Designing a minibinder for a putative ovule protein

The target is a putative ovule protein from asterids.

Target sequence: MDMHIHLSYCTPSGFRLLAANYLETREHKLFKQIEELIETAMVTPAEVAEQLLKEDEVDVSLNGLISFLHVKIKEKEEAKSKKVEATELETNQKKGSDEKGIEENLEEKKITK

Starting binder sequence: SAILELAFLLMQGVQFGSEEDFLNLLNSFIKEENGSYGPIKLSEKNIKELVSAYRYYKRKMEEGNLSAKERRKIRKEMWEALKKILEEAQQ

Folding the sequences together gives this model.
């Protein structure tokens, strides 16, 4: 096996494997929600495993993972907002105003899709 | 993050591998004098603690008559033990 030198983000199928391995659970009502959140949260398998291993009870672990994923998504959105604020400050010194909304929307759309 | 990544990989070794696989994984993460895999440094004492934890939890998981809930509890305990050893190694 070749050496792996960067973090890979967890995929929906990777999550299912971790749930089967650590919770011995292959079907659950929360899986669809978790799989959707994982697409955007940009978390590693180790981070997911930590949430799955945090509690003994399956439902508690899965709800904890959902909360964790929402936090990671919020952190990502806040970091993006700080980048936009810095850009607006520079542009406001030069132009003055209304075109920033368009630029932000295009960046967010391309990144999240 | 490096601690979390190594703890996760060690968990995979206990659950699915032999002791040899576990030791090989440790060697891939441990380099003398800041090896290529990252900043984790482990003393001889730390390595002995990790191997002892591996042997203990592997044996517990292989006991008969465990329920799924009991296996999950053992996995939680193992995860916490591995992380603690790694965190203390980095103090």
């Amino acid at each position: 096996m070749d050496m792996h030198i960067h973090l890979s983000y967890c995929t929906p199928s990777g999550f299912r494997l971790l749930a089967a391995n650590y919770l011995e659970t292959r079907e659950h009502k929360l899986f669809k929600q978790i799989e959707e959140l994982i697409e955007t949260a940009m978390v590693t398998p180790a981070e997911v495993a930590e949430q799955l291993l945090k509690e003994d009870e399956v439902d508690v672990s899965l709800n904890g993972l959902i909360s964790f994923l929402h936090v990671k998504i919020k952190e990502k959105e806040e970091a993006k907002s700080k980048k936009v604020e810095a850009t607006e400050l520079e542009t406001n010194q030069k132009k003055g105003s209304d075109e920033k909304g368009i630029e932000e929307n295009l960046e967010e759309k391309k990144i999240t899709k | 993050s490096a601690i979390l990544e190594l703890a996760f990989l060690l968990m995979q070794g206990v659950q699915f591998g032999s002791e040899e696989d576990f030791l090989n994984l440790l060697n891939s993460f441990i380099k003398e004098e800041n090896g290529s895999y990252g900043p984790i440094k482990l003393s001889e004492k730390n390595i002995k603690e990790l191997v002892s934890a591996y042997r203990y939890y592997k044996r517990k998981m292989e006991e008969g008559n465990l329920s799924a809930k009991e296996r999950r509890k053992i996995r939680k305990e193992m995860w916490e033990a591995l992380k603690k050893i790694l965190e203390e190694a980095q103090q």

All structures and effects on binding described here are computed predictions, not laboratory measurements.

Q: How is the binder mutant Phe8→Met + Lys76→Tyr expected to compare with the starting design?

A: Binding is likely to be far weaker. Met8 still rests against the target's Pro45, Ala46 and Ala49 but misses Leu18, which the phenyl ring reaches. Tyr76 stays against target Lys54 but cannot replace the lysine's salt bridge to Asp56. Either loss could matter, and the start remains the working design.

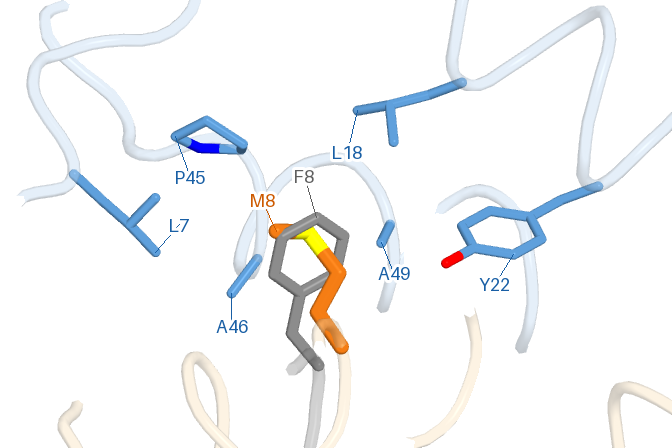
Phe8→Met near target Leu18, Pro45, Ala46 and Ala49, with the old side chain gray, the new one orange and target residues blue. These views use one predicted model apiece and draw its polar contacts as dashes; the text goes by what most predictions agree on, which may be fewer bonds.

Q: Does Lys76→Glu reduce the binder's predicted affinity?

A: Yes, sharply. The mutant cannot be placed reliably on the target, so its contacts are unknown. Putting an acid where lysine pairs with target Asp56 plausibly turns attraction into repulsion.

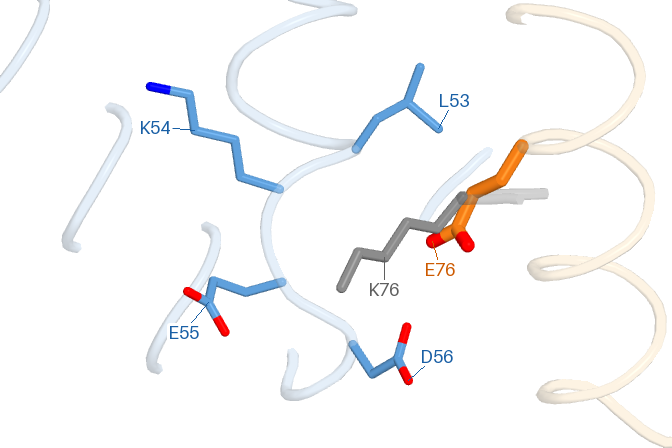
Lys76→Glu beside target Leu53, Lys54, Glu55 and Asp56.

Q: Is Gln12→Met predicted to compromise recognition of the target?

A: Yes, modelled recognition suffers. Glutamine hydrogen-bonds to target Tyr22, whereas methionine, lacking the amide, only grazes it. The binder's Gln15 and Arg75 also lose their hydrogen bonds to the target backbone.

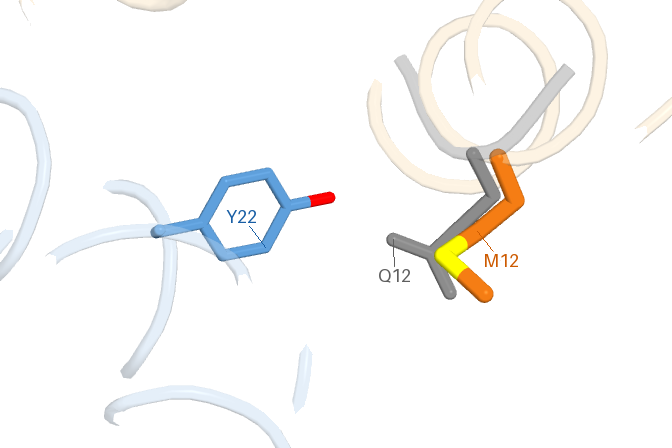
Gln12→Met beside target Tyr22.

Q: What is the expected outcome of Lys76→Phe?

A: Binding is likely to be badly impaired, and no dependable bound arrangement emerges. Phenylalanine is neutral, which suggests that giving up the lysine near target Asp56 is costly even without charge repulsion.

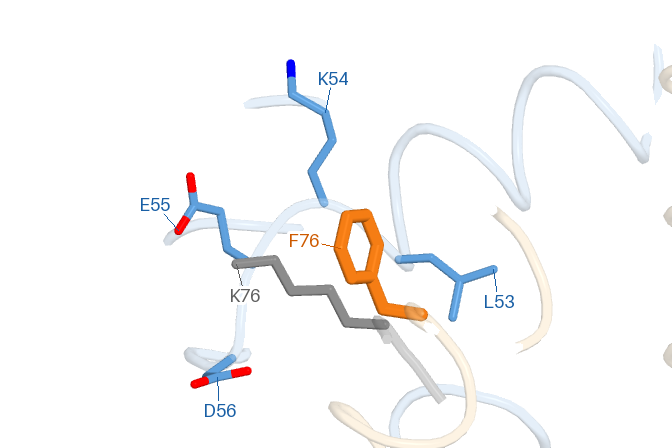
Lys76→Phe beside target Leu53, Lys54, Glu55 and Asp56.

Q: Does Tyr37→Glu lower the computed affinity?

A: No, it raises it, and this mutant becomes the working design. The tyrosine, in a binder loop, only brushes target Met3 and His4, and the glutamate makes no lasting contact. Elsewhere, binder Gln15 shifts its hydrogen bond from the backbone of target Asn21 to the side chain. These contacts do not clearly explain the gain.

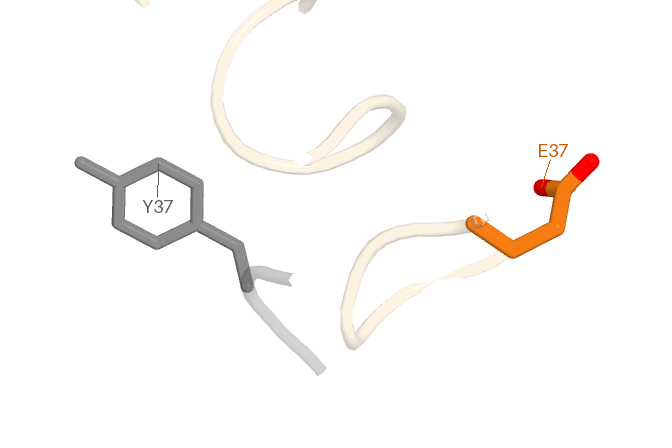
Tyr37→Glu, with the old binder laid onto the new pose and no target residue near enough to draw.

Q: Does Leu4→Phe + Lys76→His compromise modelled recognition?

A: Yes, severely. Leu4 lies against target Ala46, Glu47 and Glu50, while Phe4 keeps only Glu50. His76 hydrogen-bonds to the backbone of target Leu53 and Lys54 but gives up the lysine's contacts with Glu55 and Asp56. A mostly uncharged histidine may suit that acidic loop poorly, though this mutant cannot apportion the blame.

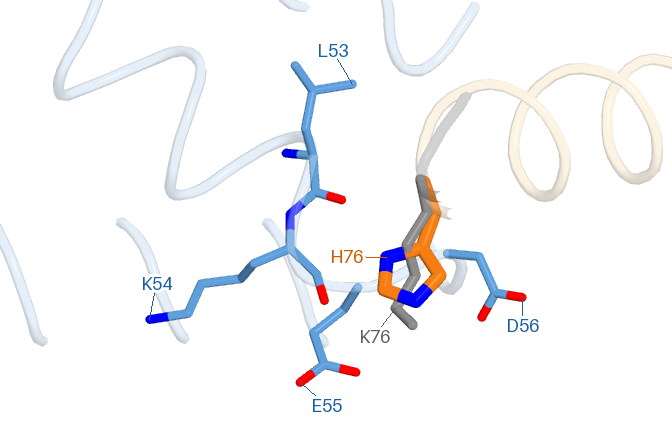
Lys76→His beside target Leu53, Lys54, Glu55 and Asp56.

Q: How is Phe16→Arg expected to compare with the working design?

A: Binding is likely improved, and the mutation is kept. By now Phe16 only skims target Asn21, and Arg16 finds no steady partner. Along the same helix, binder Glu5 gains contact with target Ile5 and Leu7, and binder Leu6 with Ile5, while binder Met11 leaves target Leu53. The benefit may therefore be indirect.

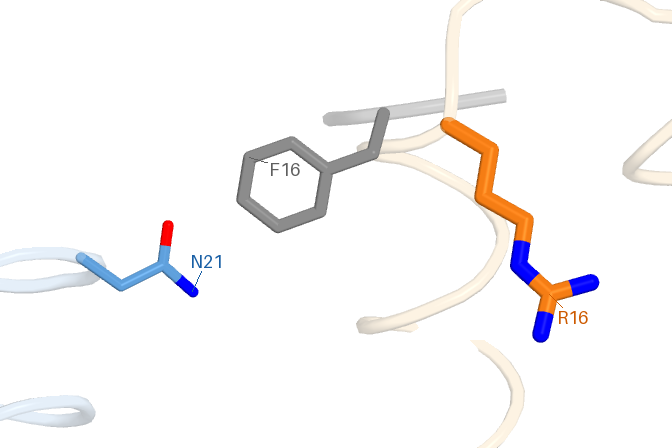
Phe16→Arg beside target Asn21.

Q: Does Leu9→Phe reduce predicted affinity?

A: Yes, it does. Leu9 lightly touches target Ile5, and the larger ring holds no stable contact. Binder Leu6 loses Ile5, and binder Gln15 and Arg75 lose hydrogen bonds to target Asn21 and Tyr22, so the added bulk may disturb how the helices sit.

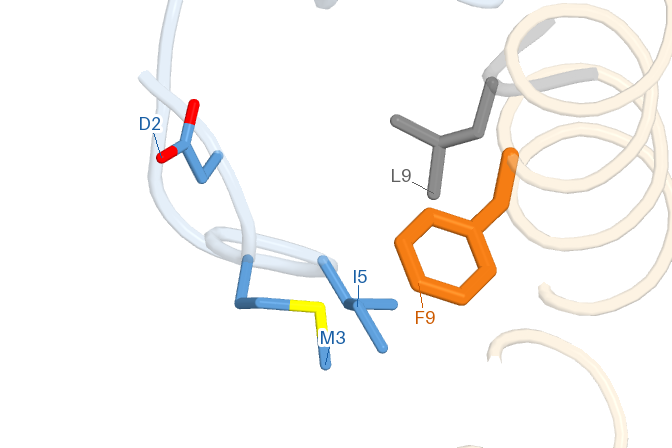
Leu9→Phe near target Asp2, Met3 and Ile5.

Q: Is Gln15→Tyr expected to compromise recognition?

A: Yes, predicted binding weakens. Tyrosine leans on target Asn21 and Tyr22, but hydrogen-bonds to the backbone of Asn21 instead of its side chain. Binder Glu5 and Leu6 also part from target Ile5, and the new packing apparently fails to compensate.

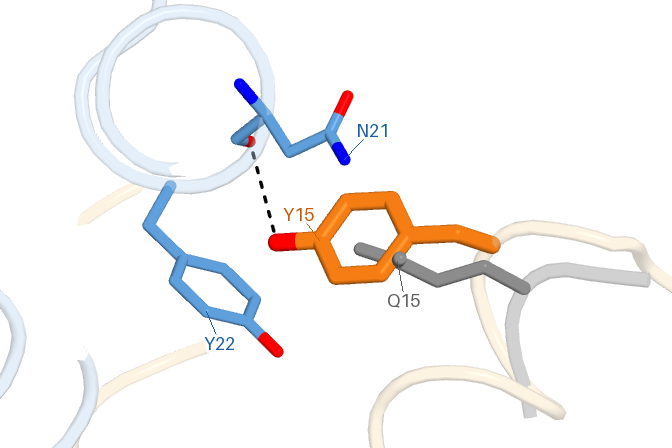
Gln15→Tyr beside target Asn21 and Tyr22.

Q: What binding outcome is predicted for Arg75→Ile + Lys83→Leu?

A: It is likely impaired. Ile75 still touches target Tyr22 but loses the hydrogen bond to its backbone and the salt bridge to Glu24. Leu83 gives up the salt bridge to target Glu50, and binder Lys69 loses its own to Glu57. Lost charge pairing is a plausible cause, with neither mutation tested alone.

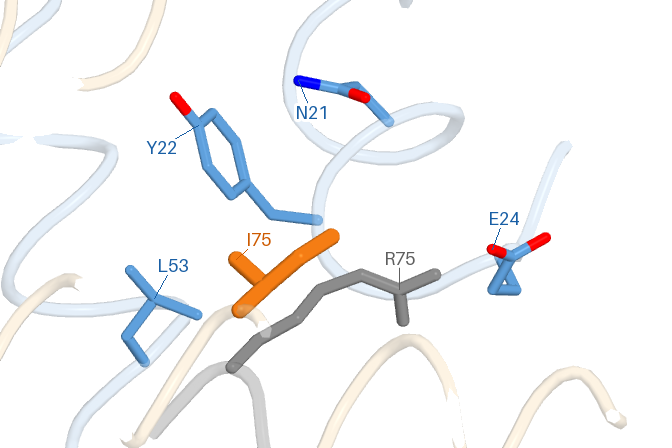
Arg75→Ile among target Asn21, Tyr22, Glu24 and Leu53.

Q: Does Leu4→Phe by itself reduce the modelled affinity?

A: Yes, it lowers it. The ring again keeps target Glu50 while losing Ala46 and Glu47, suggesting that leucine fits this helix surface better. Binder Trp79 gains a hydrogen bond to Glu50, but binder Glu80 comes close to that same acid and may repel it.

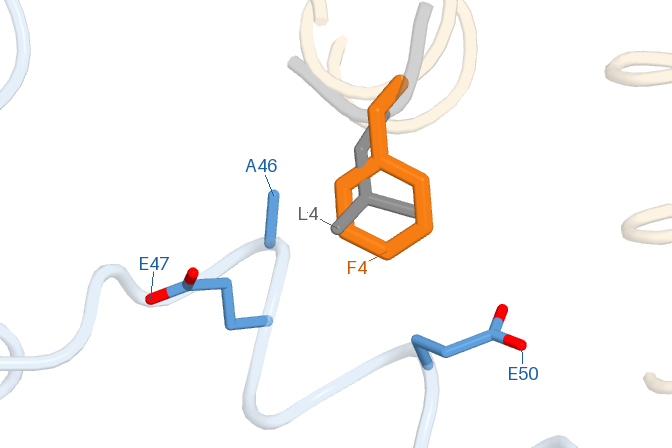
Leu4→Phe beside target Ala46, Glu47 and Glu50.

Q: Does Leu4→Tyr compromise predicted recognition?

A: Yes, greatly. Tyrosine adds a hydrogen bond to target Glu50 yet, like phenylalanine, loses Ala46 and Glu47. Binder Leu6 also leaves target Ile5, and binder Gln15 loses its bond to Asn21. A new hydrogen bond seems unable to rescue a poorly fitting shape.

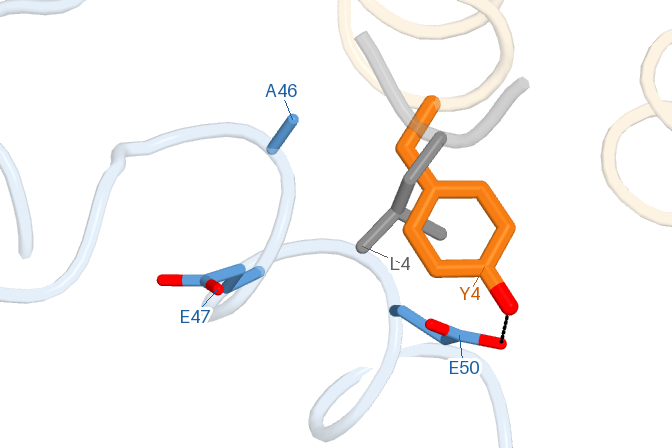
Leu4→Tyr beside target Ala46, Glu47 and Glu50.

Q: How is Glu5→Ser + Met11→Ser expected to fare?

A: Binding is likely weaker than in the working design. Ser5 retains target Ile5 and Leu7 but loses both packing and a hydrogen bond with Thr44. Ser11 exchanges methionine's packing against target Tyr22 for a hydrogen bond. Serine may be too short at either site, but the effects cannot be separated.

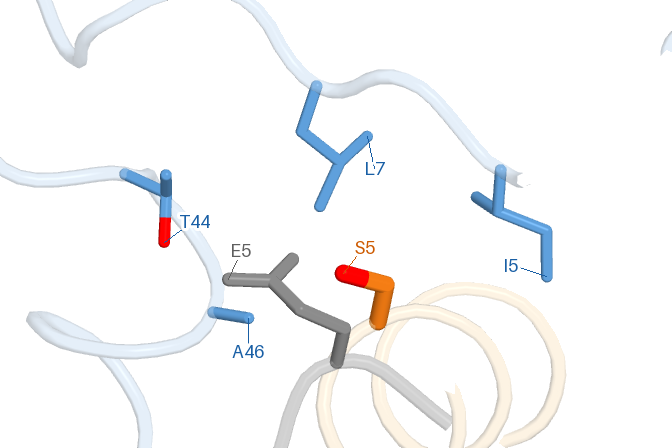
Glu5→Ser near target Ile5, Leu7, Thr44 and Ala46.

Q: Does Arg71→Ile reduce the computed affinity?

A: Yes, by a wide margin. Arginine lies along target Glu24 and forms a salt bridge with it, whereas the short, uncharged isoleucine hardly reaches it. The binder's first helix also loses contact with target Ile5.

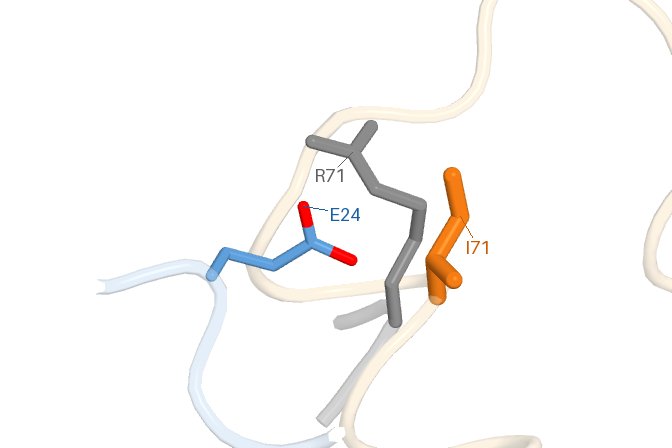
Arg71→Ile beside target Glu24.

Q: Is Arg71→Lys predicted to compromise recognition?

A: Yes, though less than isoleucine. Lysine touches target Glu24 without forming the salt bridge, and binder Lys69 loses its pairing with target Glu57. Positive charge alone seems insufficient here; arginine's reach and broad guanidinium group probably matter.

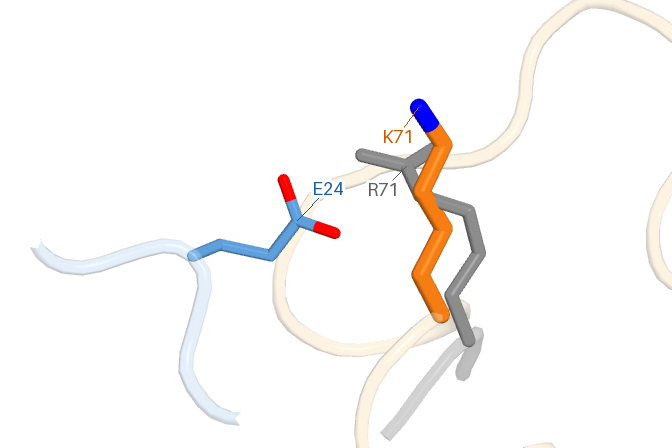
Arg71→Lys beside target Glu24.

Q: What is the expected outcome of Arg75→Lys + Glu80→Asn?

A: Binding is likely improved, and both mutations are kept. Lys75 preserves the salt bridge to target Glu24 and the packing against Tyr22, trading a hydrogen bond to the Tyr22 backbone for bonds to the backbone and side chain of Asn21. Binder Gln15 and Arg72 also gain contacts with Tyr22. Position 80 has no steady target contact before or after, though removing its charge might ease repulsion from target Glu50. Neither mutation can be credited alone.

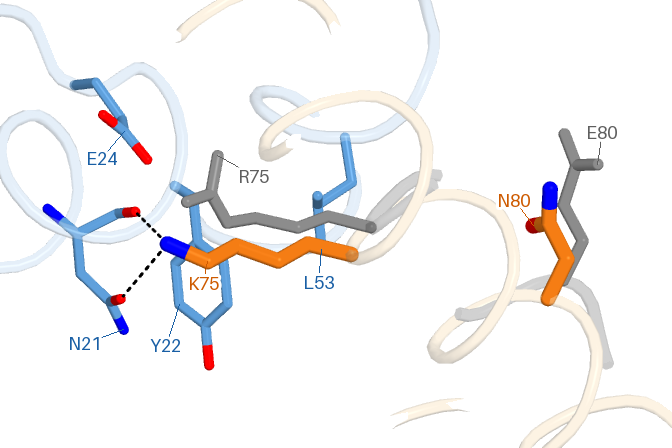
Arg75→Lys + Glu80→Asn, with target Asn21, Tyr22, Glu24 and Leu53.

This last mutant is the best design overall. It carries Phe16→Arg + Tyr37→Glu + Arg75→Lys + Glu80→Asn and is predicted to bind far better than the start, with a confidently modelled interface.

Final binder sequence: SAILELAFLLMQGVQRGSEEDFLNLLNSFIKEENGSEGPIKLSEKNIKELVSAYRYYKRKMEEGNLSAKERRKIKKEMWNALKKILEEAQQ

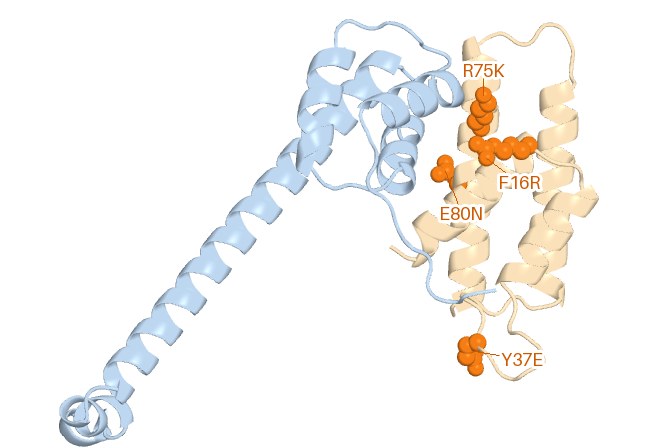
The whole final complex, with the target pale blue, the binder pale orange and side chains that differ from the start as orange spheres.

The predictions favor a binder whose fourth helix meets the target's acids with positive charges: Arg71 and Lys75 for Glu24, Lys76 for Asp56, and Lys83 for Glu50. The evidence is clearest for arginine at 71 and lysine at 76. Binder Arg72 and Trp79, never mutated, add packing.

On the binder's first helix, they favor leucine at 4 and 9 and glutamine at 12 and 15, the last bonding to target Asn21 and Tyr22. Glu5 bonds to target Thr44, Phe8 covers the nonpolar patch around target Leu18 and Pro45, and Met11 rests on target Tyr22, although these three are tested only in double mutants. Charged residues suit the peripheral binder positions 16 and 37. The predictions argue against aromatic rings at 4, 9 and 15, and against removing or reversing the positive charges that face the target's acidic loops.